# A minibinder against a CheW-like domain-containing protein

The target is a CheW-like domain-containing protein from Pseudomonadota: MAERETLRAFQARLAERLQAAQSRPVAAQWLAVHAGGRACLLPLPQAGEIFPWTAPQPVPHVRPWFLGVANLRGRLCGVIRLAHWLADSPLPATEPVAEDAPAHLVALGDALGVNAALRVDRLLGLRGAGSFLRVQQADAVRPPWLGPCLEDAQGQAWQVLDLQALATESAFLQIAA

The starting minibinder is: GIIRFEGFEFDLEEDKEIIEEIKEGIKNGFSPEEILEKLGIKPNNPEQYVKIMILVLLLKFGMFAELEEEQ

A model of the two together, with the target as the first chain:
């Protein structure tokens, strides 16, 4: 009980800090998230508003990674399960990780021209340029929305996701199945 | 005008008749699935089914944003 409330309160405070950082000039370049057992970096200028998880209205006959539609501050957005989207990608498989924190929705920035939000399994905070020691270059045969993989001081790999490229990816825009 | 959602575009002028039928179904309390059934939109064309389903949801959210009550 107390541990669950403490974690929920921490996640809520983290979401508030991240939202405020998006509205002010700061040194941070990335929004760090977990999705499907994978550490991911979302370019901060390409991310929009962050919302607590809300269950979307399901739509039948859609790709499994498309969870449905949700009204997010008066705008209808498609909700994408980022973990599933990544599992369908050329990235190596990851082990499942049980998350004990509520999921969040990270909207794509308005300038990207897509009414979509990514369900992430956990918010991990902001990261700046000094957080990473080197770039790991991935296989040359991969979609443009997979950015570089960055290694932090602890040896943890972080997958950058280029949201502008994702917003123009034909597979991402074709939700019917 | 034109409304975009993911890879779909909706032309509100060109689709005016279907939009009015959808609005009527919403006012009568039909579910989105029931509305598509009444329009003859079948899942054997999943791109059309999903597109019209999204249009139904767009209109449903827009109608309820005013908090109108029906008798």
């Amino acid at each position: 009980m107390a541990e669950r409330e403490t974690l929920r309160a921490f996640q809520a405070r983290l979401a508030e800090r991240l939202q405020a950082a998006q509205s002010r000039p700061v040194a941070a370049q990335w929004l760090a998230v977990h999705a499907g057992g994978r550490a991911c970096l979302l370019p901060l200028p390409q991310a929009g508003e962050i919302f607590p998880w809300t269950a979307p209205q399901p739509v039948p006959h859609v790709r499994p990674w498309f969870l449905g539609v949700a009204n997010l501050r008066g705008r209808l957005c498609g909700v994408i399960r980022l973990a599933h989207w990544l599992a369908d990608s050329p990235l190596p498989a990851t082990e499942p990780v049980a998350e004990d924190a509520p999921a969040h929705l990270v909207a794509l920035g308005d300038a990207l021209g897509v009414n979509a939000a990514l369900r992430v399994d956990r918010l991990l905070g902001l990261r700046g340029a000094g957080s990473f020691l080197r770039v790991q270059q991935a296989d040359a045969v991969r979609p443009p929305w997979l950015g570089p993989c960055l290694e932090d001081a602890q040896g943890q790999a972080w997958q950058v996701l280029d949201l502008q490229a994702l917003a123009t990816e034909s597979a991402f825009l074709q939700i019917a199945a | 005008g034109i409304i975009r959602f993911e890879g779909f575009e909706f032309d509100l002028e060109e689709d005016k008749e279907i939009i009015e039928e959808i609005k009527e179904g919403i006012k009568n309390g039909f579910s989105p699935e029931e509305i598509l059934e009444k329009l003859g939109i079948k899942p054997n064309n999943p791109e059309q089914y999903v597109k019209i389903m999204i249009l139904v949801l767009l209109l449903k959210f827009g109608m309820f944003a005013e908090l109108e009550e029906e008798q």

Nothing here is measured; every structure and every effect on binding is a computed prediction.

## The binder's third helix and target Leu76

The first step makes two replacements in the binder's third helix, Glu47Gln and Phe61Leu. Glu47 only grazes target Ala176, while Phe61 rests against target Leu76. With both in place, predicted binding falls, and the starting design remains the incumbent. The new residues keep the same partners, so the contacts do not explain the loss.

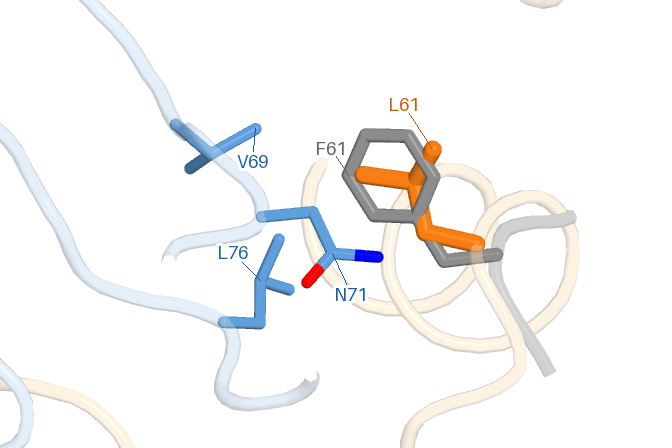
Phe61Leu beside target Val69, Asn71 and Leu76, with the old side chain gray, the new one orange and target residues blue. The close-ups each come from a single predicted structure, whose polar contacts are dashed; the discussion ignores those that don't recur across predictions.

Met63Phe alters a binder loop residue that has no stable contact with the target. This variant is predicted to bind worse and is dropped. Phe63 reaches target Ala70, Asn71 and Leu76, and binder Phe61 gains target Gln57, so added contacts alone do not guarantee improvement.

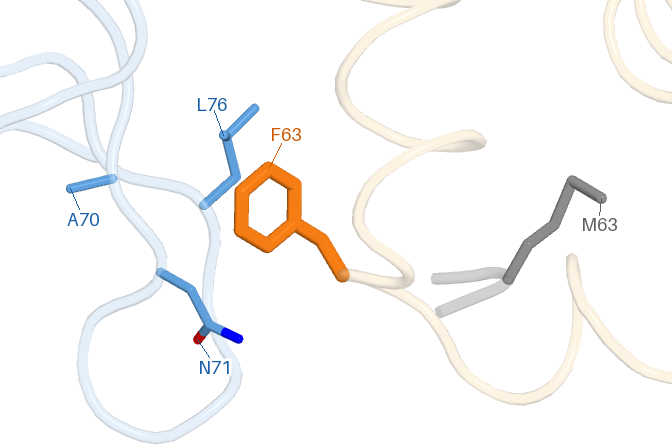
Met63Phe near target Ala70, Asn71 and Leu76, with the old binder overlaid on the new pose.

Leu58Tyr and Phe61Trp enlarge two helix residues that both lean on target Leu76. Their computed effect is to leave binding about as it is, and the incumbent stays. Both still meet Leu76, and Trp61 spreads over target Val69, Ala70 and Asn71. Binder Ile54 also reaches Val69, but binder Gly7 loses its backbone hydrogen bond to target Leu173, perhaps offsetting the gains.

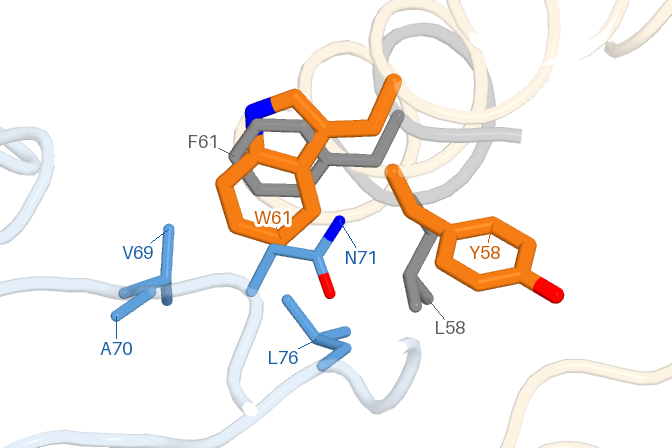
Leu58Tyr and Phe61Trp beside target Val69, Ala70, Asn71 and Leu76.

The next step pairs Glu47Phe, at the fringe of target Ala176, with Phe61Ile, against target Leu76. These replacements greatly weaken predicted binding, and no reliable bound arrangement emerges. Neither is tested alone, although both variants lacking an aromatic ring at binder position 61 fare worse, which hints that the ring matters.

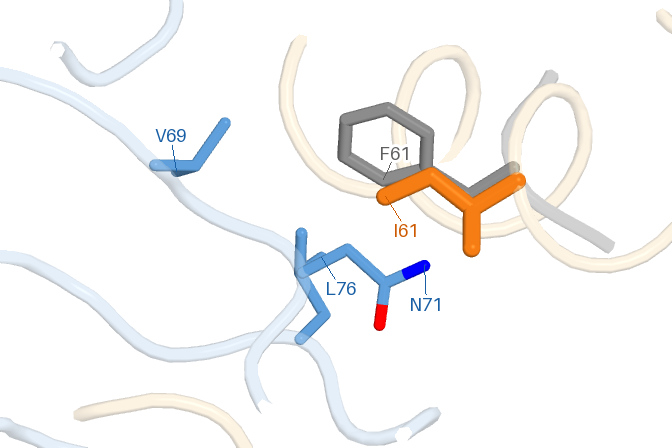
Phe61Ile with target Val69, Asn71 and Leu76.

## The target's Gln57 to His61 loop

Pro46Arg and Leu57Tyr both lie in the third helix, where Pro46 touches target Ala177 and Leu57 lies against target Gln57 and Val69. With the pair in place, predicted binding rises, and this design becomes the incumbent. Arg46 hydrogen-bonds to target His61 and the backbone of Ala177. Tyr57 keeps the leucine's partners and adds a hydrogen bond to Gln57. Both side chains plausibly suit partly polar sites by combining packing with hydrogen bonding, but the credit cannot be divided.

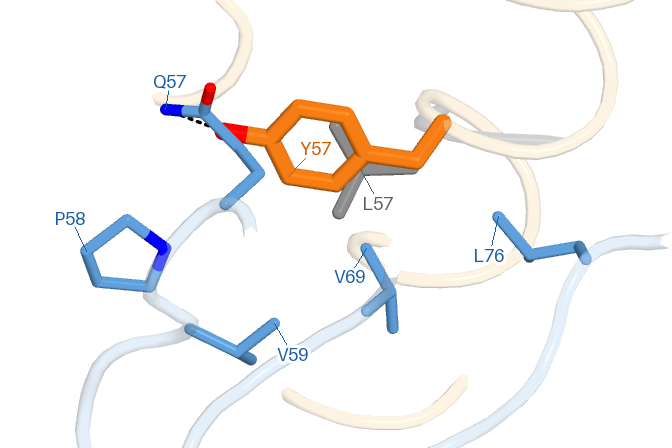
Leu57Tyr among target Gln57, Pro58, Val59, Val69 and Leu76.

## The binder's hairpin and the helix alongside

Glu6Lys reverses a charge in the turn between the binder's first two strands. Glu6 lies against target Phe66, Phe172 and Ile175 and shares a backbone hydrogen bond with Val114. The variant is predicted to bind worse and is set aside. Lys6 trades those contacts for a hydrogen bond to the Phe172 backbone, and binder Gly7 loses its bond to target Leu173. New contacts from binder Phe5, Tyr49 and Tyr57 do not compensate; lysine probably fits this hydrophobic patch poorly.

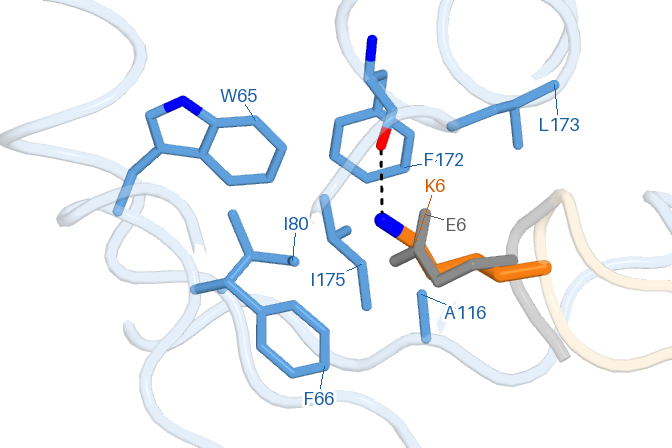
Glu6Lys among target Phe66, Ile80, Phe172, Leu173 and Ile175.

Glu6Lys is next combined with Tyr49Phe, which removes the hydroxyl from a helix residue resting on target His61. What the pair does to modelled binding is weaken it sharply. The binder shifts, neither new residue holds a contact, and binder Arg4 and Gly7 lose their backbone hydrogen bonds to target Asn115 and Leu173. Since the loss exceeds that of Glu6Lys alone, the hydroxyl may matter, at least in this combination.

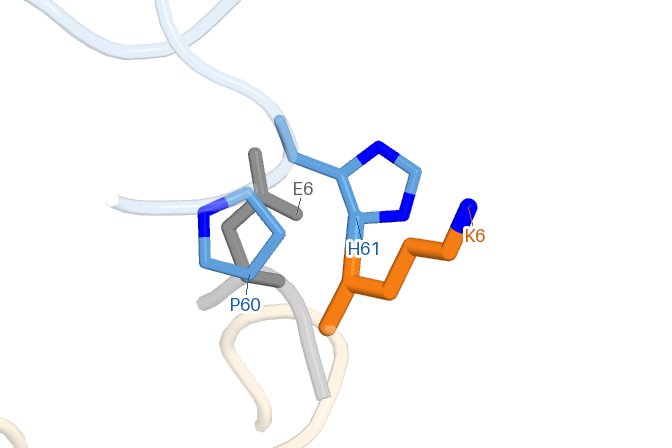
Glu6Lys with target Pro60 and His61, the old binder overlaid on the new pose.

Phe8Tyr changes a second-strand residue touching target Ile175, while Tyr57Arg replaces the ring that contacts target Val69 and hydrogen-bonds to Gln57. Together they severely weaken predicted binding, leaving the binder's placement uncertain. Added polarity against hydrophobic partners is a possible cause at either site.

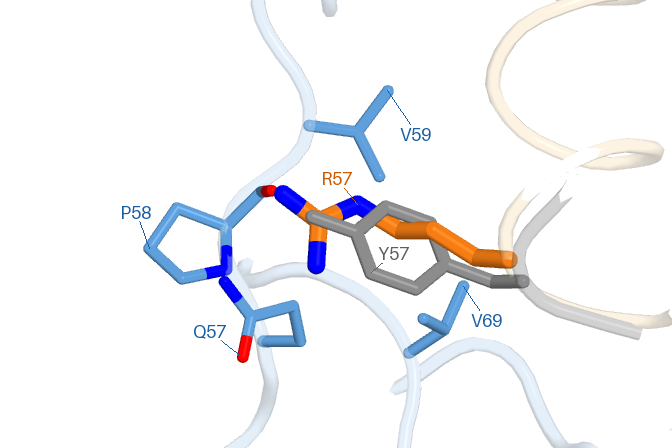
Tyr57Arg near target Gln57, Pro58, Val59 and Val69, with the variant overlaid on the earlier pose.

## Opposite target Val59 and Pro60

Glu47Ile and Met53Val alter helix residues that respectively brush target Ala176 and cover target Val59 and Pro60. With these in place, predicted binding falls steeply, and the complex cannot be modelled with confidence. Both new side chains branch at the beta carbon, a shape that helices tend to disfavor.

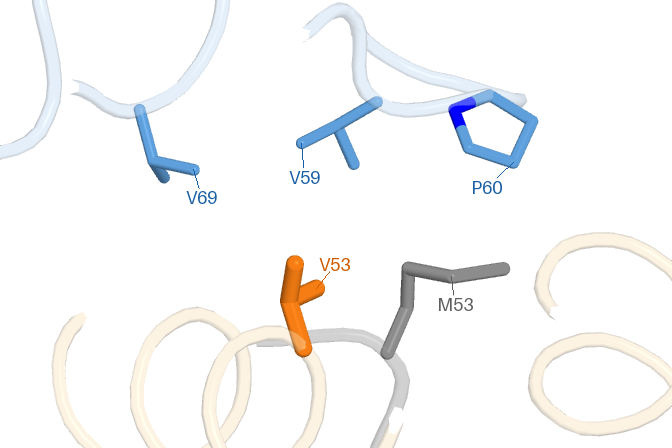
Met53Val opposite target Val59, Pro60 and Val69.

Another step joins Met53Val, over the same target residues, to Leu58Trp, where the leucine meets target Leu76. This variant is expected to bind far worse and is discarded. It too lacks a dependable pose. Valine may be too short to reach Val59 and Pro60, though it is never tested alone.

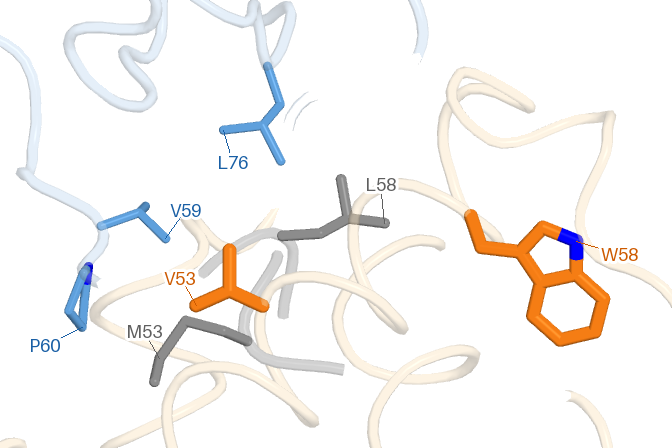
Met53Val and Leu58Trp with target Val59, Pro60 and Leu76.

Met53Tyr, by itself, puts a ring where methionine covers target Val59 and Pro60. Its predicted effect is to strengthen binding, and it joins the incumbent. Tyr53 keeps both partners, binder Ile54 gains Val59, and binder Tyr57 hydrogen-bonds to the backbone of target Pro58, although binder Arg46 loses its bond to target His61. Aromatic faces stack well against proline, which may account for the gain.

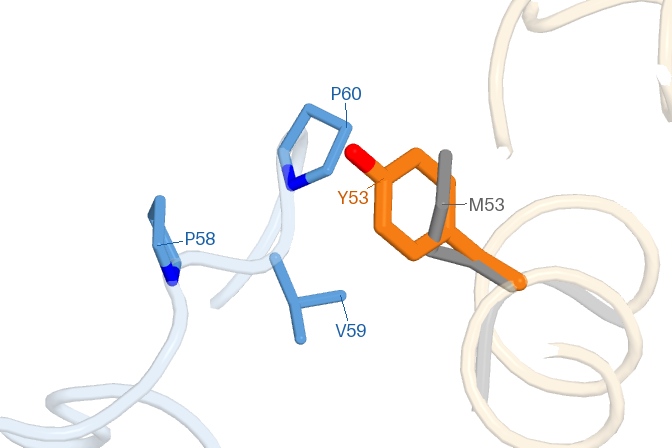
Met53Tyr beside target Pro58, Val59 and Pro60.

## The hairpin turn and target Phe172

Glu6Phe and Gly7Asn change the binder's turn. In the incumbent, Glu6 touches target Phe66, Phe172 and Ile175, and Gly7 bonds backbone to backbone with Leu173. The two replacements strengthen predicted binding and are carried forward. Phe6 retains the glutamate's partners and adds target Gly78, Ile80, Val114, Ala116 and Leu173. Asn7 preserves the backbone bond and nestles against target Leu173 and Gln174, while binder Arg4 loses its bond to target Asn115. Burying a ring instead of a charge in this hydrophobic pocket is a plausible explanation, but neither replacement is isolated.

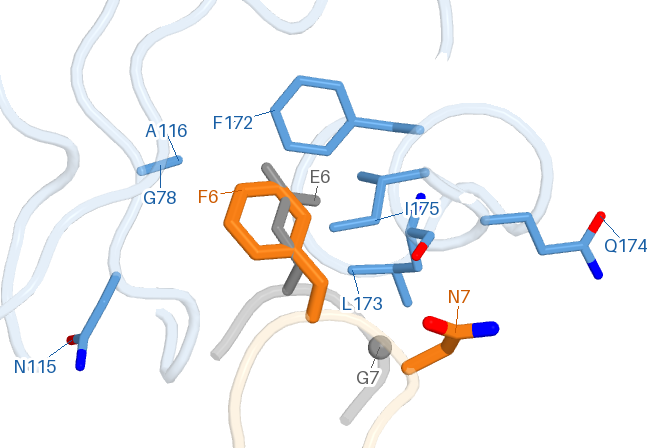
Glu6Phe and Gly7Asn with target Gly78, Ala116, Phe172, Leu173, Gln174 and Ile175.

## The target's Asn71 to Leu76 stretch

Leu58Tyr and Met63Phe are now tried together. Leu58 touches target Leu76, and Met63 by this stage lies along target Asn71, Gly74, Arg75 and Leu76. With both in place, computed binding stays about level, so the incumbent stands. Tyr58 keeps Leu76, whereas Phe63 has no lasting contact and binder Tyr57 loses target Val59. The lost contacts apparently contribute little.

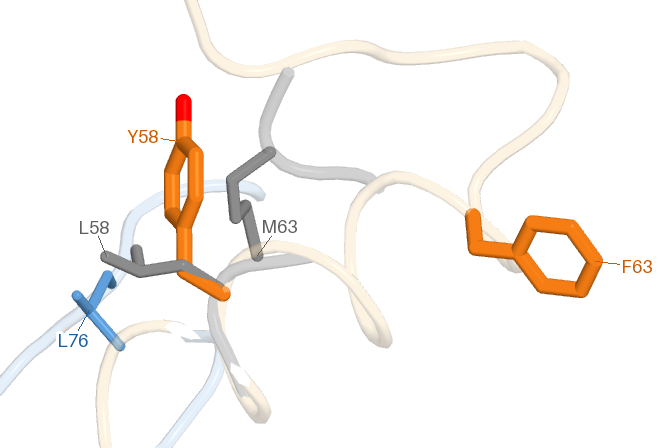
Leu58Tyr and Met63Phe near target Leu76, with the old binder overlaid on the new pose.

Glu47Asp shortens the residue skimming target Ala176, and Met63Phe again replaces the methionine along the Asn71 stretch. The variant shows no clear predicted gain or loss and is not adopted. Asp47 remains marginal and Phe63 is disengaged, suggesting that neither position anchors the complex.

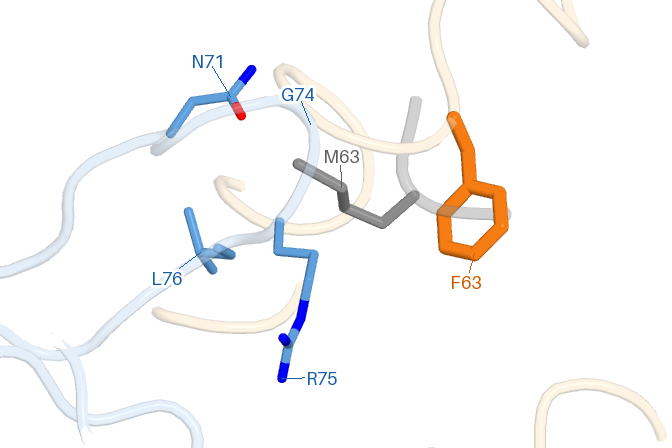
Met63Phe near target Asn71, Gly74, Arg75 and Leu76.

Met63Phe is then made alone, where methionine contacts target Asn71, Gly74, Arg75 and Leu76. What it does to predicted binding is leave it much the same, and Met63 stays. This time the ring keeps all those partners. The outcome is similar whether or not it engages, so the site seems secondary.

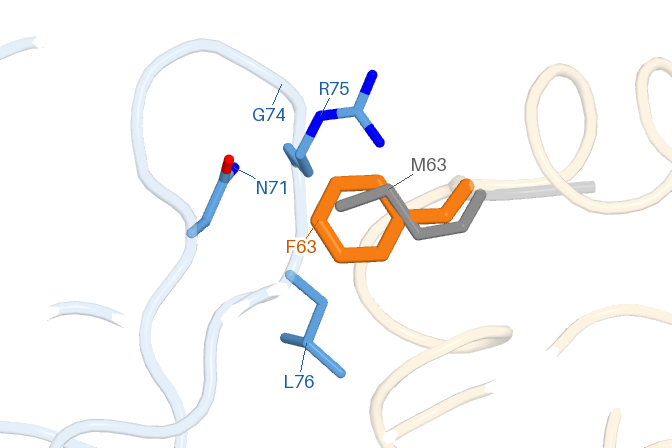
Met63Phe alone, beside target Asn71, Gly74, Arg75 and Leu76.

## The binder's first helix and amino terminus

Asn28Gln lengthens a first-helix residue with no persistent target contact. The replacement leaves modelled binding essentially as it is and is not kept. Gln28 finds no partner either, which probably explains the result.

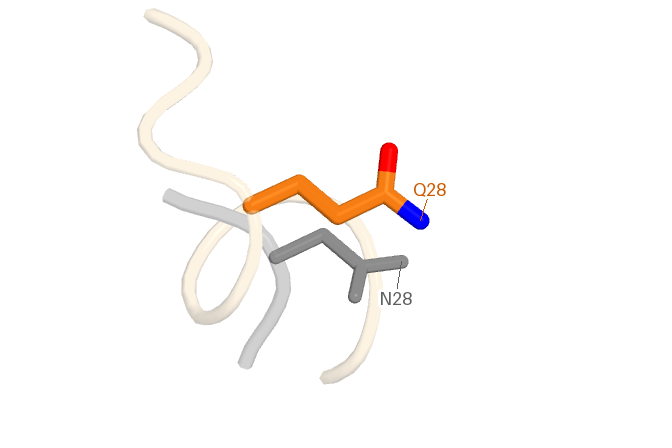
Asn28Gln, with no target residue near enough to draw.

Gly1Gln adds a side chain at the binder's amino terminus, which also lacks a regular target partner. With it in place, predicted binding holds about level, and the incumbent is unchanged. Gln1 likewise makes no stable contact.

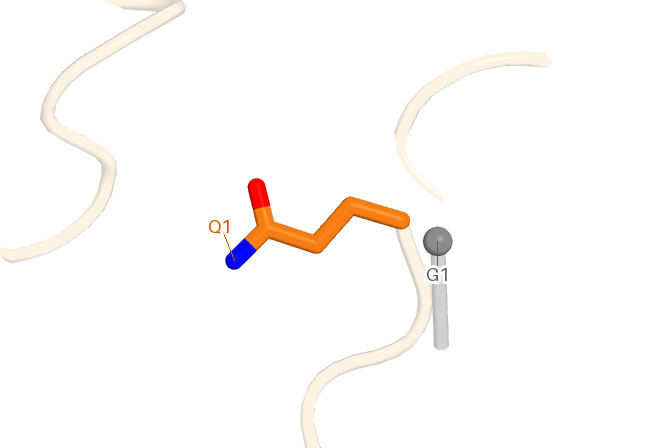
Gly1Gln, with no target residue close enough to appear.

## The interface as a whole

The best design carries Glu6Phe, Gly7Asn, Pro46Arg, Met53Tyr and Leu57Tyr. It has a confidently modelled interface and is predicted to bind far better than the starting design.

Its sequence is: GIIRFFNFEFDLEEDKEIIEEIKEGIKNGFSPEEILEKLGIKPNNREQYVKIYILVYLLKFGMFAELEEEQ

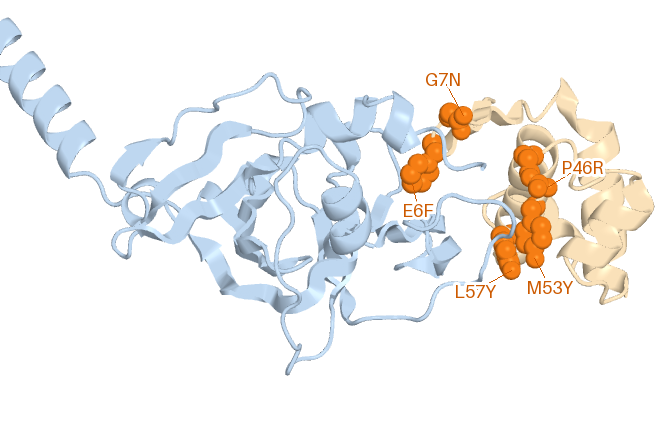
The final complex, with the target pale blue, the binder pale orange and side chains that differ from the start as orange spheres.

The predictions favor a binder that presents aromatic rings from both hairpin and helix. In the hairpin, Phe5 and Phe6 cover the hydrophobic surface around target Phe66, Phe8 meets target Ile175, and Asn7 holds a backbone bond to target Leu173. On the helix, Tyr53 covers target Val59 and Pro60, while Arg46 and Tyr57 combine packing with hydrogen bonds. Binder Tyr49 and Val50 sit against target His61, and binder Leu58 and an aromatic residue at position 61 cover target Leu76.

The predictions disfavor lysine at binder position 6 and, with less certainty because these come in pairs, Val53, Arg57, Tyr8, Phe49 and aliphatic residues at 61. They show no benefit from the replacements tried at binder positions 1, 28, 47, 58 and 63.